Engineer: The target is an antibiotic biosynthesis monooxygenase from a Chloroflexota bacterium: MKSSVAEGLYMAEHASIVRLTRFQPASGKRDELIRRLVDGAEGIRELEGCFGAQICTVRENPDVIVAISRWASQAAVDNFLRTTEAQRAEVAKLTATPPSVEHLISAT

The starting nanobody, numbered sequentially along its chain, is: EVQLVESGGGQVETGGSLRLSCQASGSVSSIFAMAWFRQRPGKEREFVATIYRARGSTTYGSSVKGRFTISRDNAKSTVYLQMNSLKPEDTAVYYCYAMSRTGASWGQGTQVTVSS

Analyst: All structures and binding outcomes here are computed predictions, not measurements.

Engineer: What does Phe32Tyr + Tyr52Asn + Gly103Met do to the nanobody?

Analyst: It is a much poorer predicted binder, with no reliable pose. In the starting design, our template, CDR1's Phe32 rests on target Gly43, Glu46 and Leu47, CDR2's Tyr52 covers target Asp39 and Gly43, and CDR3's Gly103 grazes target Asn79 and Thr83. Any of the three changes could be responsible.

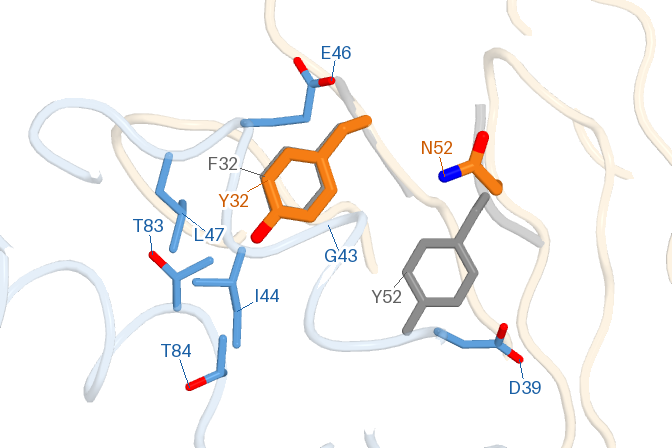
Phe32Tyr and Tyr52Asn overlaid on the template's pose near target Gly43, Glu46 and Leu47, with old side chains gray, new ones orange and target residues blue. Here and below, any dashes link polar atoms that lie close in one sampled model; only those that persist from model to model count as bonds in the text.

Engineer: What about Ser100Gly in CDR3?

Analyst: That is computed to be neutral, so the template stays. Serine and glycine both only brush target Leu47 and Thr83, suggesting that the hydroxyl contributes little.

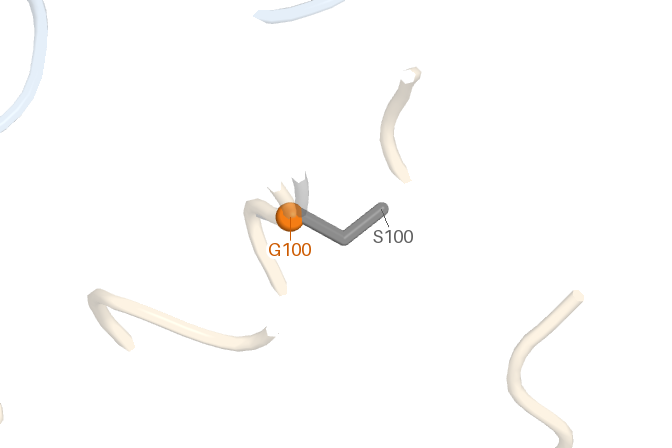
Ser100Gly, with no target residue close enough to draw.

Engineer: And Gly103Ser?

Analyst: The substitution is computed to be unfavorable, and the pose becomes uncertain. Glycine's faint contact with target Asn79 and Thr83 doesn't explain why, though a side chain could alter the loop's preferred shape in this template.

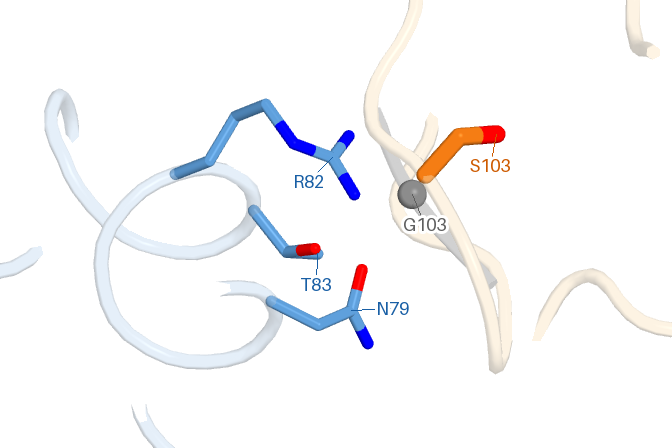
Gly103Ser beside target Asn79, Arg82 and Thr83.

Engineer: How does Gly103Leu fare?

Analyst: It is a poorer predicted binder too, again without a dependable placement. In this template, neither a small polar side chain nor a larger hydrophobic one matches glycine there.

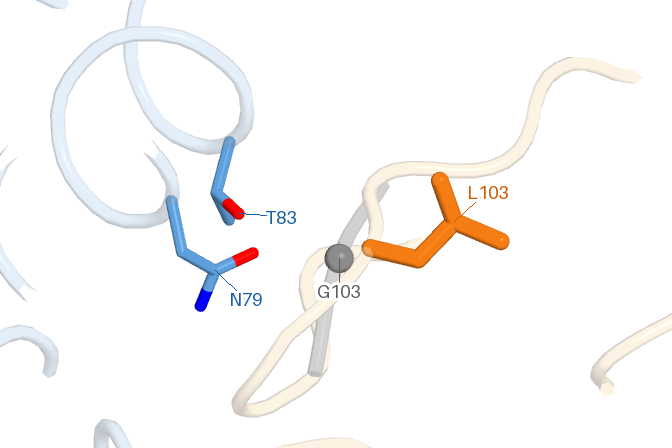
Gly103Leu overlaid on the template's pose near target Asn79 and Thr83.

Engineer: What happens with Phe32His?

Analyst: This is computed to be strongly unfavorable, leaving no trustworthy pose. Histidine keeps a ring but is more polar, which probably suits the patch formed by target Gly43, Leu47 and the carbon chain of Glu46 less well.

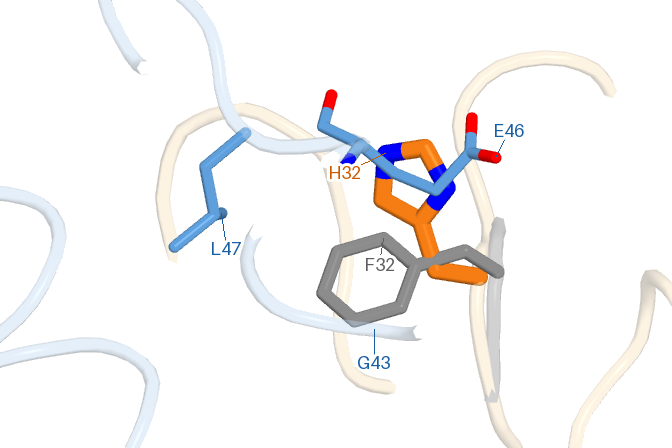
Phe32His overlaid on the template's pose near target Gly43, Glu46 and Leu47.

Engineer: And Arg101Gln in CDR3?

Analyst: That variant is a much better predicted binder and becomes the template. Arginine hydrogen-bonds to the backbone of target Glu46 and lies against Glu48, pairing with it backbone to backbone, but forms no salt bridge with either. Glutamine bonds to both backbones, packs against target Leu47 and keeps the main-chain bond to target Asn79. A shorter, neutral amide seems to fit this junction of helix and loop better, despite the acidic surroundings.

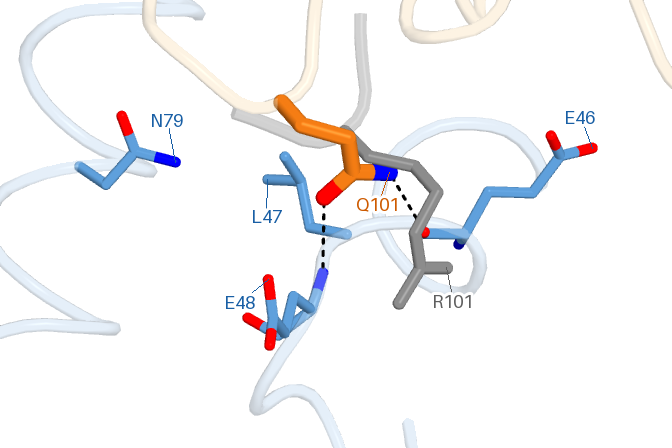
Arg101Gln among target Glu46, Leu47, Glu48 and Asn79.

Engineer: From there, what about Tyr97Asn + Gln101Leu + Ala104Thr?

Analyst: The combination is computed to be highly unfavorable, with no convincing pose. In the template, CDR3's Tyr97 bonds to the backbone of target Thr83 and touches Ala86, while the binder's Ala104 sits against Thr83. Leucine's side chain cannot hydrogen-bond as Gln101's can, a plausible cost, but the three effects can't be separated.

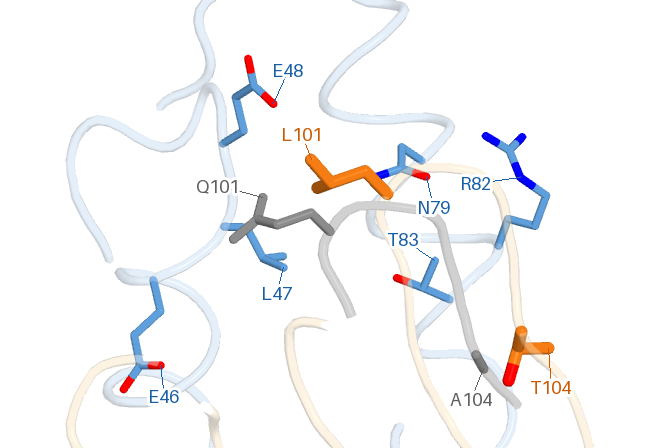
Gln101Leu and Ala104Thr near target Glu46, Glu48, Asn79 and Thr83.

Engineer: What does Tyr52His + Ser57Glu do in CDR2?

Analyst: It is a far poorer predicted binder and cannot be placed reliably. The template's Tyr52 lies across target Asp39, Gly40 and Gly43, and its Ser57 hydrogen-bonds to target Glu42. A smaller ring may cover less, and a glutamate may repel Glu42; either or both could matter.

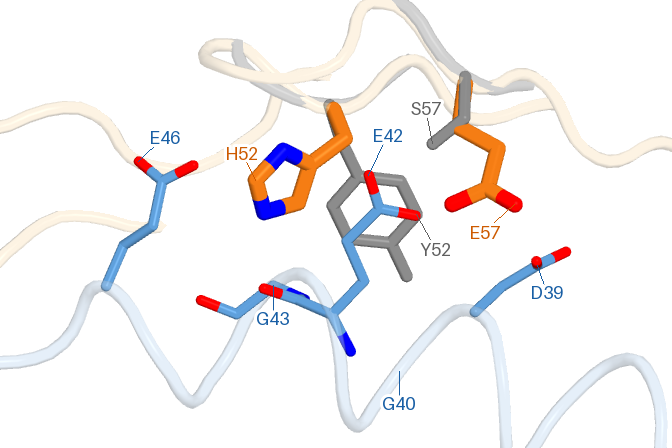
Tyr52His and Ser57Glu overlaid on the template's pose near target Asp39, Glu42 and Gly43.

Engineer: How about Met99Gln in CDR3?

Analyst: Predicted binding is essentially unchanged, and the template stays. Methionine packs against target Thr83, Thr84 and Gln87, whereas glutamine hydrogen-bonds to Gln87 and the Thr83 backbone. Packing and polar bonding appear to trade evenly.

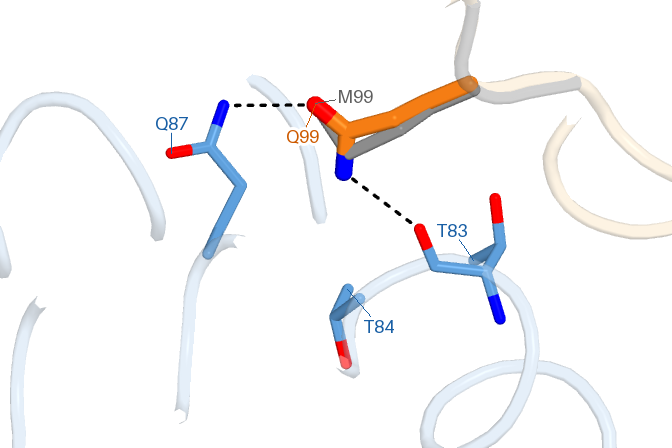
Met99Gln beside target Thr83, Thr84 and Gln87.

Engineer: And Tyr97Leu?

Analyst: It is computed to make little difference and isn't kept. Leucine loses the bond to target Thr83's backbone and only skims Ala86, and the binder's Met99 loses contact with target Thr84. Those contacts look dispensable.

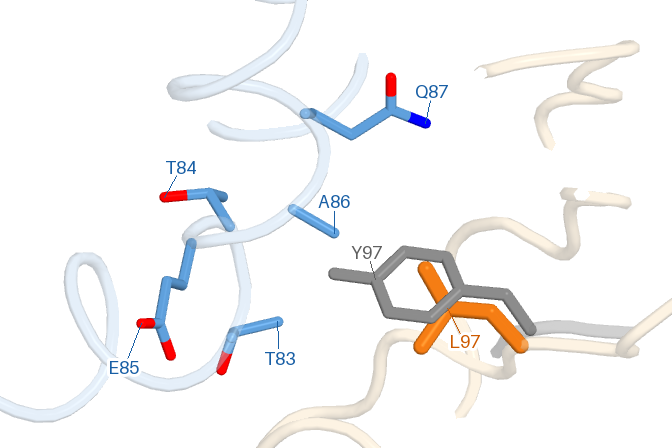
Tyr97Leu near target Thr83, Ala86 and Gln87.

Engineer: What about Tyr52Leu?

Analyst: This one is computed to be strongly unfavorable, with the pose in doubt. Target Gly40 and Gly43 have no side chains, leaving a flat stretch of helix that a broad ring can cover. Branched leucine probably fits it badly, so hydrophobicity alone seems insufficient.

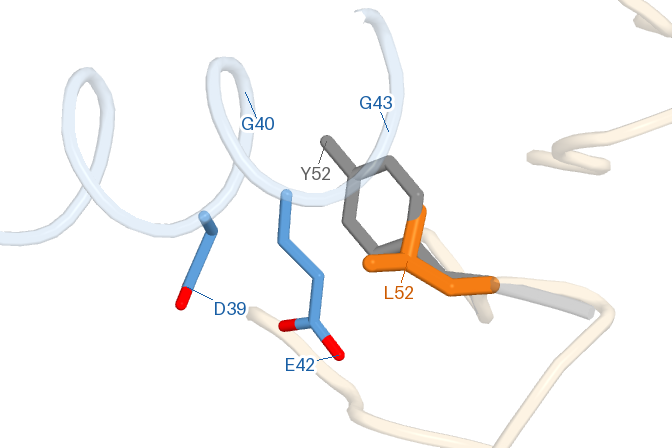
Tyr52Leu overlaid on the template's pose near target Asp39, Gly40 and Gly43.

Engineer: What comes of Thr102Val in CDR3?

Analyst: It is neither a better nor a poorer predicted binder, so threonine stays. Both residues just graze target Asn79. Elsewhere, the binder's Arg55 loses its salt bridge to target Glu42 at no evident cost.

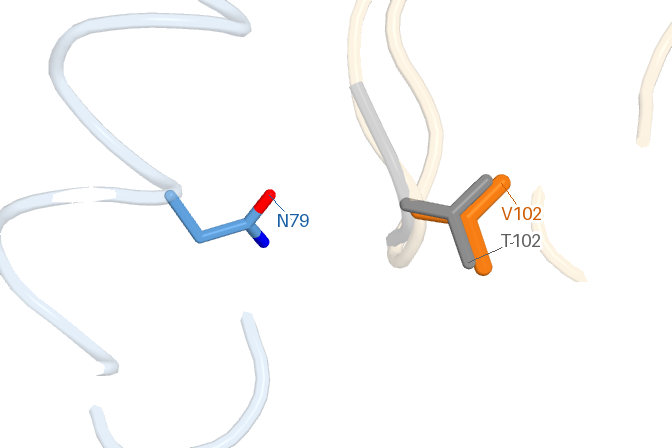
Thr102Val beside target Asn79.

Engineer: And Thr50Tyr + Tyr52Val + Ser57Gly, all in CDR2?

Analyst: Together they are computed to be very unfavorable, and no credible pose emerges. They remove Thr50's hydroxyl, which bonds to target Gln87, the Tyr52 ring, and Ser57's hydroxyl, which bonds to target Glu42. Given the Tyr52Leu result, losing the ring might suffice, but this variant doesn't isolate it.

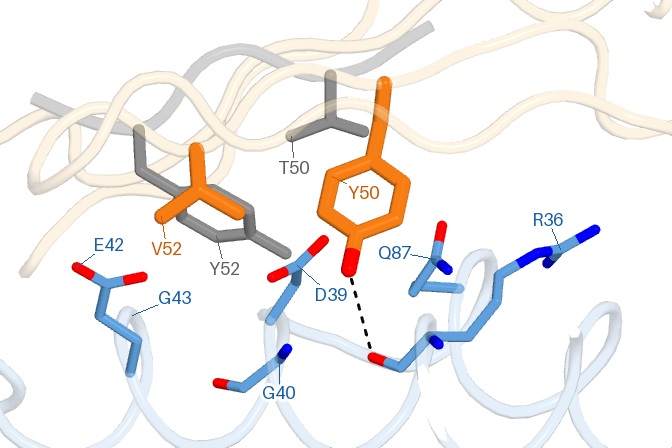
Thr50Tyr and Tyr52Val near target Asp39, Gly43 and Gln87.

Engineer: How does Phe32Ile + Gly103Ser do?

Analyst: The pair gives a better predicted binder and becomes the template. Ile32 keeps the nonpolar contact with target Gly43, Glu46 and Leu47 but no longer reaches Thr83, which Ser103 lightly touches. The binder's Tyr52 gains contact with target Glu42, and its Tyr97 bonds and packs with target Gln87 as its Thr50 and Met99 let go.

Engineer: How does that square with Gly103Ser alone?

Analyst: That was computed to be unfavorable alongside Phe32 and Arg101. Serine may suit its new neighbors, or isoleucine may outweigh a cost; neither substitution can take the credit alone.

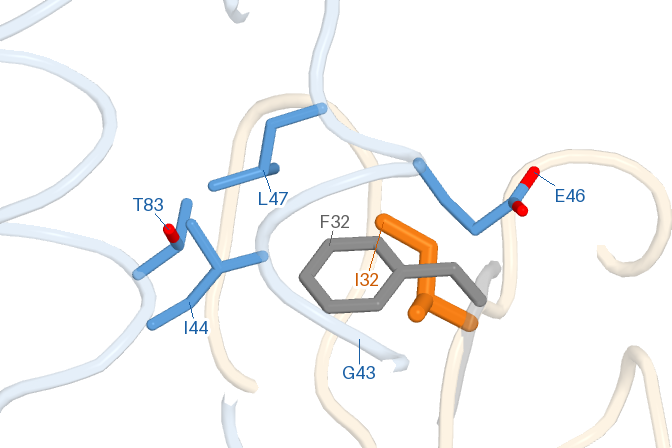
Phe32Ile near target Gly43, Glu46, Leu47 and Thr83.

Engineer: What about Tyr97Leu + Met99Asn + Ser100Gly?

Analyst: This set is computed to be favorable and is carried forward as the template. Leu97 gives up tyrosine's hydrogen bonds to target Gln87 and the Thr83 backbone. Asn99 makes both instead, in place of methionine's packing on target Leu47, Thr83 and Thr84, and Gly100's backbone also bonds to Thr83. The binder's Ala54 now meets target Glu42 and Glu46, and its Thr102 packs against target Asn79, although Gln101 loses its bond there.

Tyr97Leu and Ser100Gly were each computed to be neutral in earlier templates, so the gain may come from Asn99 or from the loop settling as a whole.

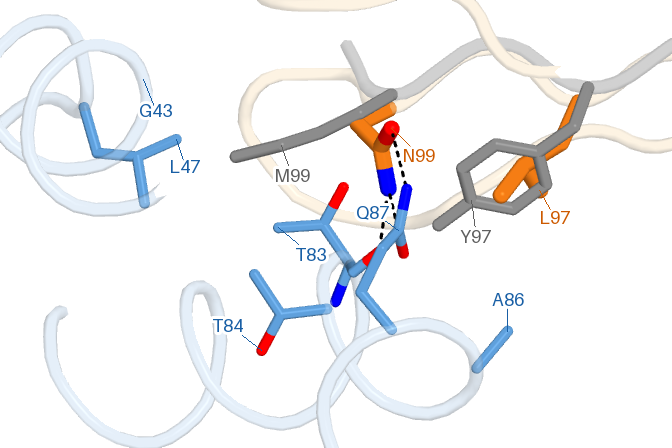
Met99Asn and Tyr97Leu near target Thr83, Thr84, Ala86 and Gln87.

Engineer: And Tyr52Ser?

Analyst: It is a much poorer predicted binder, lacking a reliable pose, so tyrosine stays. Serine keeps a hydroxyl but is probably too small to span target Asp39, Gly40, Glu42 and Gly43. As with leucine, the missing ring is the likely cause.

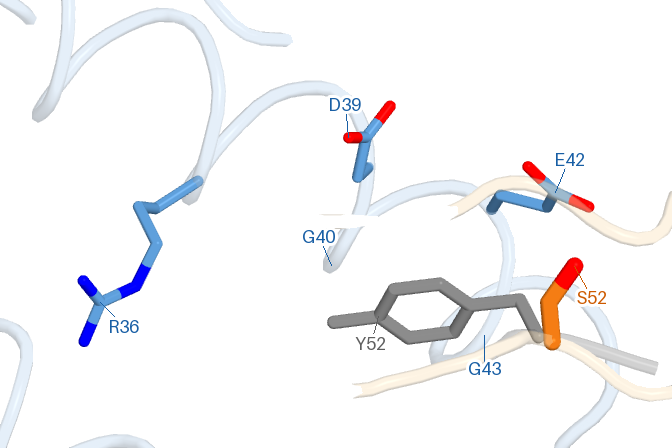
Tyr52Ser overlaid on the template's pose near target Asp39, Gly40, Glu42 and Gly43.

Engineer: Which design is best overall?

Analyst: The one carrying Phe32Ile + Tyr97Leu + Met99Asn + Ser100Gly + Arg101Gln + Gly103Ser is a far better predicted binder than the start, with a confidently modelled interface: EVQLVESGGGQVETGGSLRLSCQASGSVSSIIAMAWFRQRPGKEREFVATIYRARGSTTYGSSVKGRFTISRDNAKSTVYLQMNSLKPEDTAVYYCLANGQTSASWGQGTQVTVSS

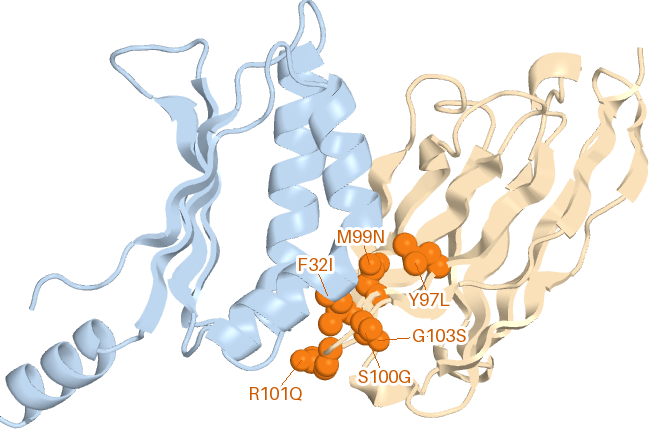
The final complex, with the target pale blue, the binder pale orange and side chains that differ from the start as orange spheres.

Engineer: So what does this target want from a binder?

Analyst: The predictions favor tyrosine at binder position 52, covering the flat helix around target Gly40 and Gly43, and a nonpolar side chain at 32 against target Leu47. At 101 they prefer glutamine, bonding to the backbones of target Glu46 and Glu48, over arginine. They also favor a CDR3 that hydrogen-bonds to target Thr83 and Gln87, here through Asn99 and the backbones of Gly100 and Ser103. Framework Phe37, Phe47 and Trp106 add packing across target Arg36, Ala86 and Glu90, though they were never varied.

The predictions argue against replacing Tyr52 with smaller or nonaromatic residues, and against histidine at 32. Positions 97, 99, 100 and 102 look more tolerant. Position 103 calls for care: leucine is disfavored in the starting design, and serine features in a predicted gain only alongside Ile32 and Gln101.